# A helical minibinder against a DUF3455 domain-containing protein

The starting design was a 69-residue minibinder that laid two helices across strands and loops of its target, a DUF3455 domain-containing protein from Methylocapsa.

Target: MRRLVWTIALCGSALPAAAEEPLAASPGAKLLFAAQAQGVQIYSCQAKDPSGKDPAYGWVLTGPQAVLTGADGRQIGVHSKGPSWILADGSKVTGAIVAKGASPQEGAIPWLLLRVDSHEGSGRLDGVSEIRRLNTSGGAEPGESCTSARAGEVARVPYSATYEFYGT

Starting binder: QSLSFRRFLEFQKILEDYPDMDSDLYSEIMLRVIRDDGDFTREELEELIEEYMEKHKEHGDDDDDDDNV

A model of the two together, with the target as the first chain:
């Protein structure tokens, strides 16, 4: 009688859950506060290459419109194009994307690391130098075709996210 | 709370009826609503939106040097 021995080689590369670490804020930056965003990503149906002989049309993101809610459940500000964050205390920042990561939620806009480009006014945003967009849900461009017959049409796509605000 | 969240969802739906609203106008209106702790009826919000949109249209047509402080 021959015994068949199945050797199960467990190649235990549990890939690191550190896929989000490329979105880490700079060393020495500290989390100052976070806010939950609820709102829309706004798309416009436009020609992607208007210089082409027969241009393809597609959805072009024109910006967010979202309300920001603080840790105590109070609404504290808005998030709008720029991208900009404007708080009711009068402080405002604008940012630029420096890194992207895929959202674990299917159909969600990516997670982001941003640097702050400008400050205006005075308040809680004064010390902010970097921002993370995490825990995204929704917000991706519409699945419906954008064709030349629909040029200029606007789509408002619901999204939510966590914004983390970092500084020194 | 869940009530505050529902009120802001209602406000977002109302704003969807105003497709010509730009980002600056959205920010001004929603910041006003937030500063007043969302203490608006639907009718009061609609009146505020229409007031801000009318002011925005007037300023867009007249480029005066007259800066009011």
């Amino acid at each position: 009688m021959r015994r068949l021995v199945w050797t199960i080689a467990l190649c235990g590369s549990a890939l690191p859950a550190a896929a989000e670490e490329p979105l880490a804020a700079s060393p020495g930056a500290k989390l100052l506060f976070a806010a939950q965003a609820q709102g829309v990503q706004i798309y416009s149906c436009q020609a992607k290459d208007p210089s082409g002989k027969d241009p393809a049309y597609g959805w072009v993101l024109t910006g967010p419109q979202a309300v920001l809610t603080g840790a105590d459940g109070r609404q504290i500000g808005v998030h709008s194009k720029g991208p900009s964050w404007i708080l009711a205390d009068g402080s405002k920042v604008t940012g630029a994307i420096v890194a992207k990561g895929a959202s674990p939620q299917e159909g969600a806009i990516p997670w982001l690391l941003l640097r702050v480009d400008s400050h205006e006014g005075s308040g809680r945003l004064d010390g902010v130098s970097e921002i993370r967009r995490l825990n995204t849900s929704g917000g991706a461009e519409p699945g419906e075709s954008c064709t030349s017959a629909r040029a200029g049409e606007v789509a408002r796509v619901p999204y939510s996210a966590t914004y983390e605000f970092y500084g020194t | 709370q869940s009530l505050s969240f529902r009120r802001f969802l209602e406000f977002q739906k109302i704003l969807e009826d105003y497709p010509d609203m730009d980002s600056d106008l959205y920010s001004e209106i929603m910041l006003r609503v937030i500063r007043d702790d969302g203490d608006f009826t639907r009718e009061e919000l609609e009146e505020l939106i229409e007031e801000y949109m009318e002011k925005h249209k007037e300023h867009g047509d007249d480029d005066d040097d007259d800066d009011n402080v």

On the binder's first helix, S4 hydrogen-bonded to target Q75, while F5, F8 and E16 rested against target Q38, V67, Q75 and R156. The second helix set Y26, L31 and I34 along target residues 75–78. Beyond it, binder D37 formed a salt bridge with target R74.

Every structure here was predicted, and every verdict on binding was computed from those models, not measured. Mutations always refer to the binder, and each round was compared with the best design so far, the working design.

## The helices near target R156 and V78

Round 1 made E16→P, replacing a first-helix glutamate that lay against target R156. The modelled interaction got weaker, and the mutation was dropped. Proline hardly reached R156 and, lacking a backbone NH, may also have strained the helix.

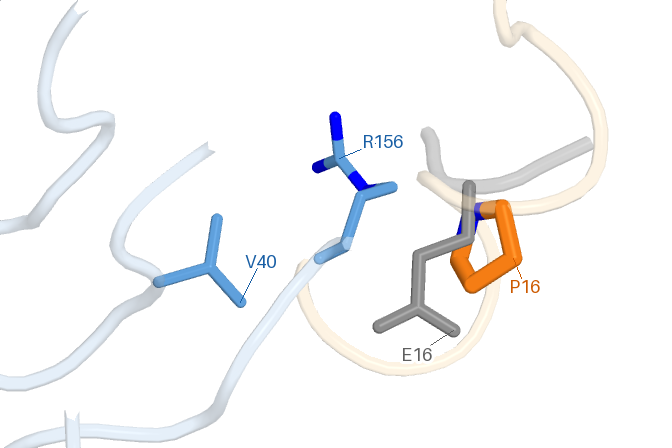
E16→P near target V40 and R156, with the old side chain gray, the new one orange and target residues blue. Dashes in these pictures mark polar contacts in a single prediction; the description keeps to bonds found in a majority of the models.

Round 2 tried Y26→W on the second helix, where tyrosine touched target Q65 and V78 and hydrogen-bonded to the backbone of A66. This outperformed the start in silico and became the working design. Tryptophan gave up the hydrogen bond but packed against all three residues, and binder Q12 gained contact with target V67. The broader ring probably covered this patch more fully.

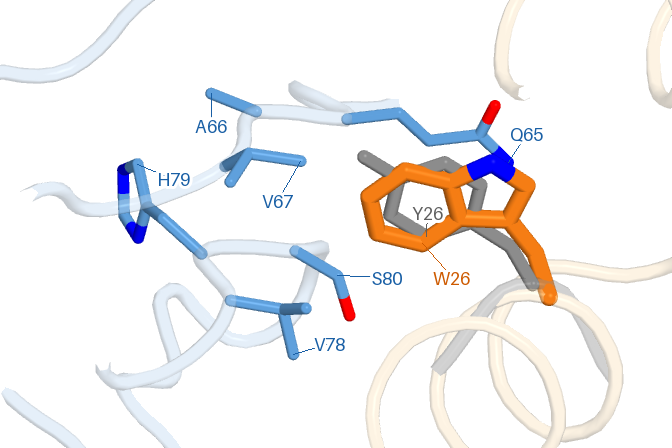
Y26→W beside target Q65, A66 and V78.

Next door, S27→A in round 3 removed a hydrogen bond to target S80. It was predicted to be harmless but no improvement, so serine stayed. Alanine only grazed target V78 and I86, suggesting that the bond had contributed little.

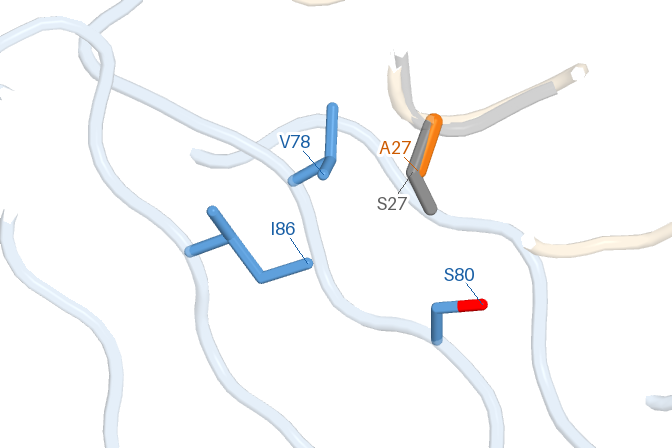
S27→A near target V78, S80 and I86.

Round 4 tested E16→Q, where glutamate now formed a salt bridge with target R156. The modelled interaction held level, and E16 was retained. Glutamine still lay against R156, so the charge appeared dispensable.

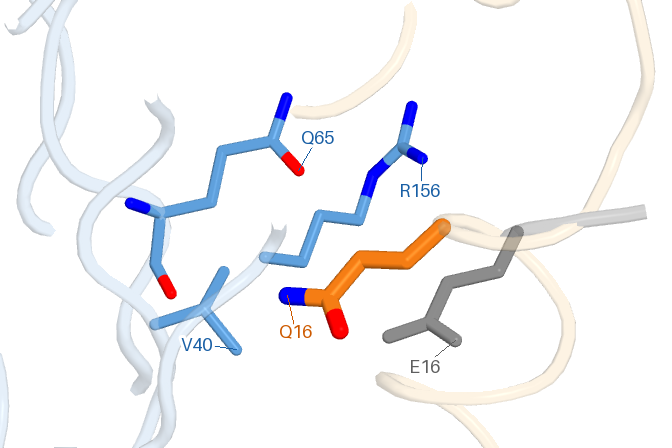
E16→Q near target V40, Q65 and R156.

Round 5 paired F5→V with L31→F. The phenylalanine had touched target Q38, and the leucine V78, I86 and L87. The pair badly underperformed in silico and was discarded. V5 had no lasting contact, while F31 traded V78 for A88. Either the shortened side chain or the bulkier one could have been responsible.

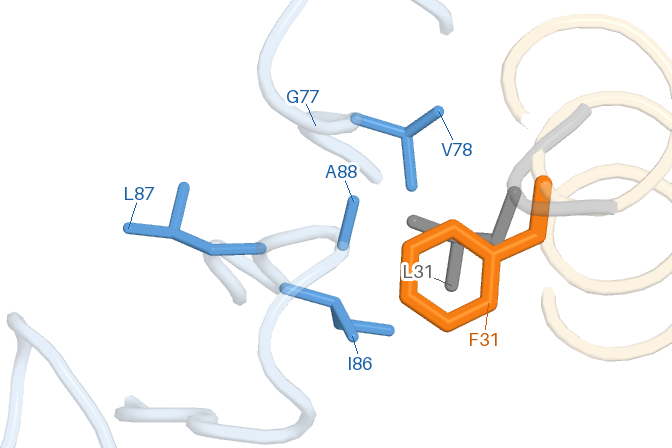
L31→F among target V78, I86, L87 and A88.

In round 6, E16→R replaced the salt-bridge partner of target R156, and M30→L replaced a methionine that brushed V67 and V78. Together they were predicted to be harmful and were left behind. L30 settled against both valines, but R16 lost hold of the target. Repulsion between the arginines was a plausible, though unisolated, cause.

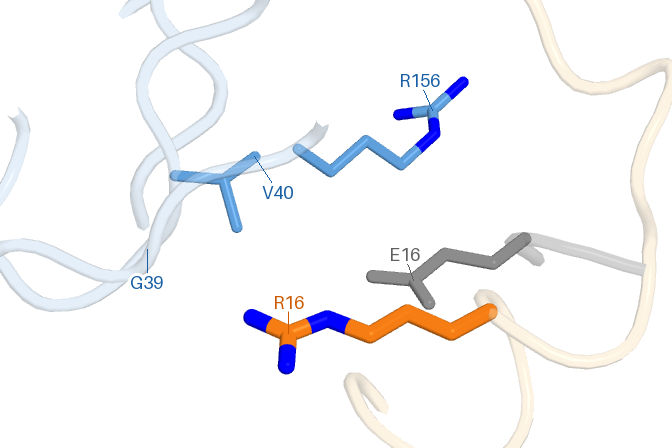
E16→R near target V40 and R156.

## The N-terminus and the surface around target Q75 and V67

Round 7 made Q1→N at the binder's tip, which had no stable target contact. The prediction hardly moved, and Q1 stayed. Asparagine merely skimmed target G73, probably too lightly to matter.

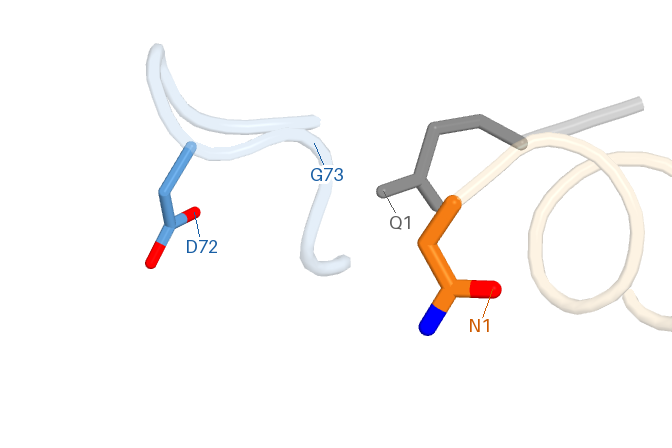
Q1→N near target D72 and G73.

Round 8 combined E16→G, opposite target R156, with I34→A, where isoleucine covered Q75, I76 and G77. The modelled interaction got much weaker, and neither was kept. Glycine scarcely met R156, alanine retained only Q75, and the binder shifted. Lost packing and glycine's poor helix propensity may both have contributed.

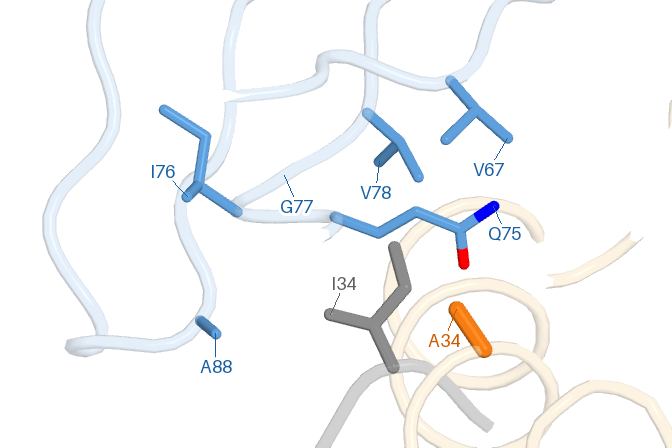
I34→A beside target Q75, I76 and G77.

In round 9, Q12→N shortened a first-helix side chain resting on target V67. It proved neutral in silico and was not adopted. Asparagine made no consistent contact, implying that this one had been worth little.

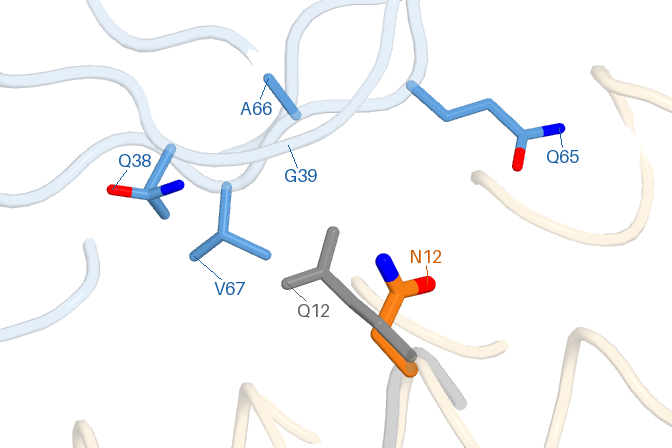
Q12→N near target Q38, Q65 and V67.

Round 10 offered the same valine a hydrophobic neighbour through Q12→L. Again the modelled interaction was about unchanged, and Q12 remained. Leucine did touch V67, so this position seemed indifferent to either chemistry.

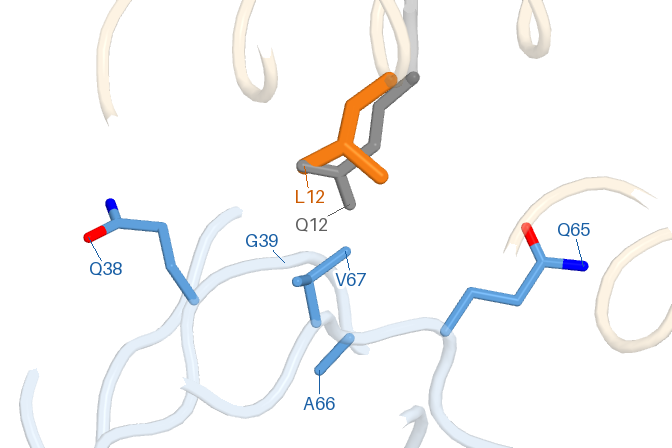
Q12→L near target Q38, Q65 and V67.

Round 11 brought F8→M, where the ring lay on target Q75, and M30→Y, where methionine lightly met V67 and V78. The variant underperformed in silico and was set aside. M8 moved to Q38 and V67, while Y30 reached both valines and hydrogen-bonded to Q75. However, binder S4 lost its bond to Q75, F5 left Q38, and the E16 salt bridge broke. The new contacts apparently did not repay the disruption.

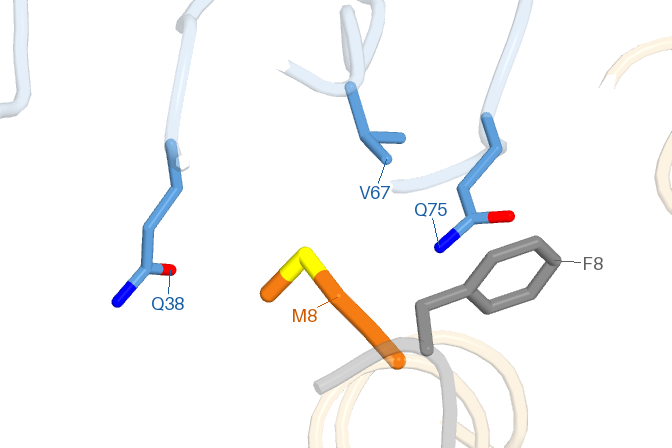
F8→M among target Q38, V67 and Q75.

Round 12 joined S4→D, at the hydrogen bond to target Q75, with L9→F, against Q38. The pair was predicted to make little difference and was not carried forward. D4 barely reached Q75, F9 kept Q38, and the salt bridges from binder E16 and D37 disappeared. Those polar links seemed expendable, unless the larger ring compensated.

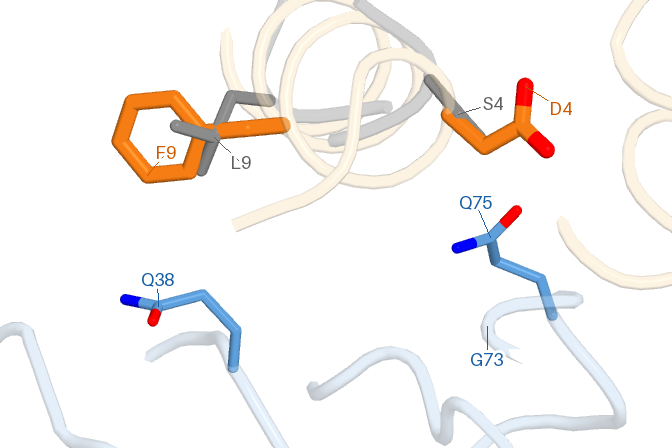
S4→D and L9→F near target Q38, G73 and Q75.

## The binder's loops and the faces of its helices

Round 13 made D67→P and V69→I in the C-terminal tail, where neither residue had steady target contact. The modelled interaction got stronger, and both mutations entered the working design. The new residues also stayed off the target, although binder S4 gained a hydrogen bond to the backbone of G73, and M30 packed against V67 and V78. The contacts did not explain how the tail produced this, nor which mutation mattered.

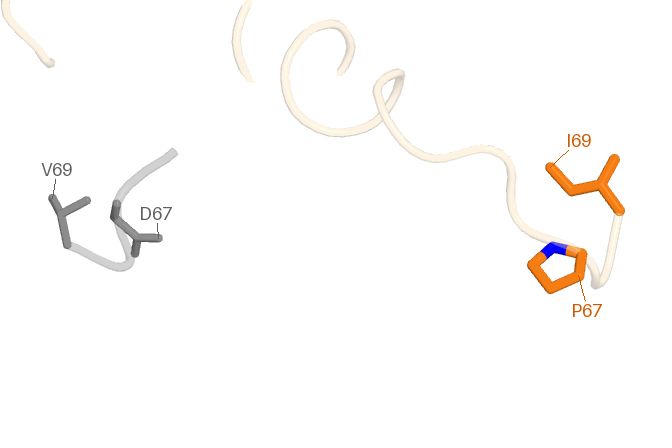
D67→P and V69→I, with the old binder laid onto the new pose and no target residue close enough to draw.

Round 14 introduced M30→E and L31→N. Methionine had covered target V67 and V78, and leucine G77, V78, I86 and L87. Predicted to be very harmful, the pair was rejected. The binder shifted, E30 kept only V78, and N31 touched V78 and A88 while hydrogen-bonding to the backbone of I86. Polar groups probably suited this largely hydrophobic surface poorly, though their separate effects were unknown.

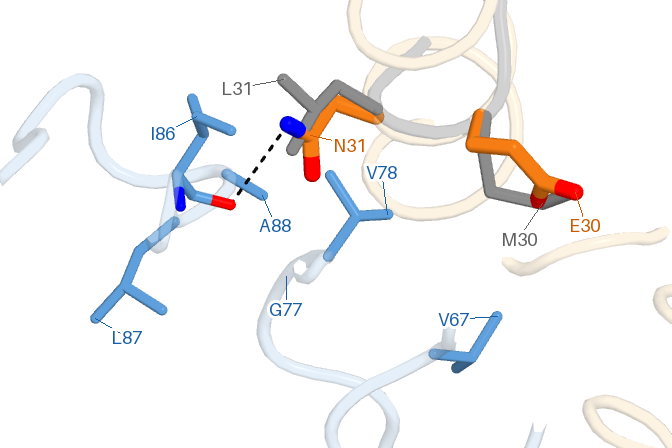
M30→E and L31→N beside target V67, V78, I86 and L87.

Round 15 combined L3→I in the first helix with D66→L in the tail, both at positions without lasting target contact. The modelled interaction weakened, so the working design stood. L66 stayed clear, and the backbone of I3 hydrogen-bonded to target Q75. The pose moved, however, separating binder S4 from G73, F8 from Q75 and Q12 from the backbone of Q38. That rearrangement may have been the cost, but its trigger was unclear.

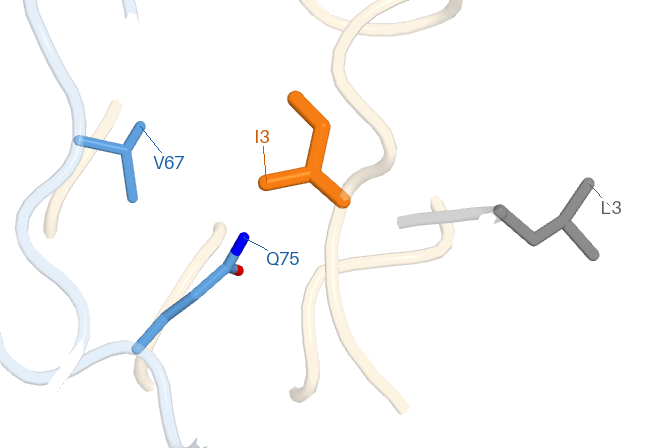
L3→I near target V67 and Q75, with the old binder laid onto the new pose.

Round 16 made F40→Y at a loop position with no regular target contact. It performed about equally in silico, and F40 stayed. Tyrosine also remained off the interface, presumably leaving its hydroxyl no target partner.

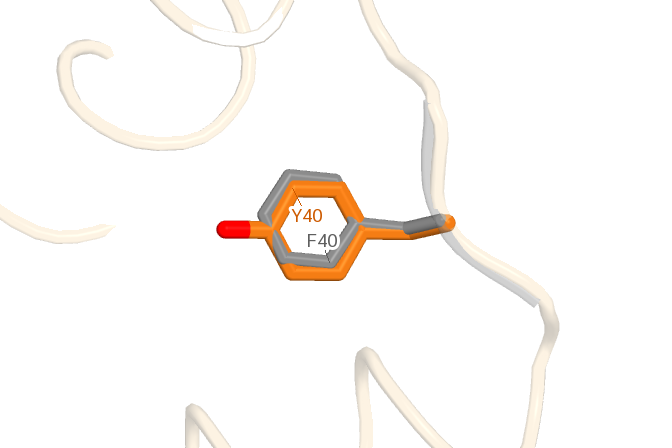
F40→Y, with no target residue close enough to draw.

## What the target wants from a binder

The best design came from round 13 and carried Y26→W, D67→P and V69→I. It far outperformed the start in silico, with a confidently predicted interface.

Final binder: QSLSFRRFLEFQKILEDYPDMDSDLWSEIMLRVIRDDGDFTREELEELIEEYMEKHKEHGDDDDDDPNI

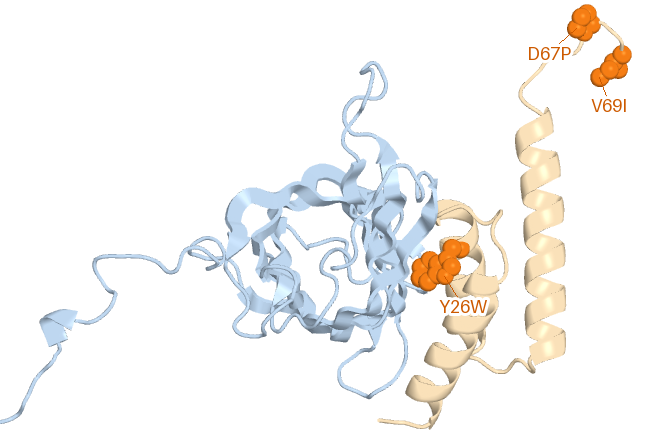
The final complex, with the target pale blue, the binder pale orange and side chains that differ from the start as orange spheres.

The predictions favored a hydrophobic second helix. The clearest preference was tryptophan at binder position 26, over target Q65, A66 and V78. Beside it, M30, L31 and I34 covered target V67, residues 75–78, I86 and L87. Medium-sized, nonpolar side chains looked safest there, although every replacement was tested alongside another mutation.

On the first helix, the models supported keeping aromatic F5 and F8 against target Q38 and Q75, with the same caveat. Position 16 accepted glutamate or glutamine against R156, while positions 1, 12, 27 and 40 tolerated the substitutions tried. The tail pair P67 and I69 was favored for reasons that remained unexplained.

The predictions argued against proline at 16 and, less directly, arginine or glycine there. They also disfavored variants that shrank F5 or I34, enlarged L31, or made positions 30 and 31 polar. Overall, they favored preserving close packing above adding hydrogen bonds or keeping every salt bridge.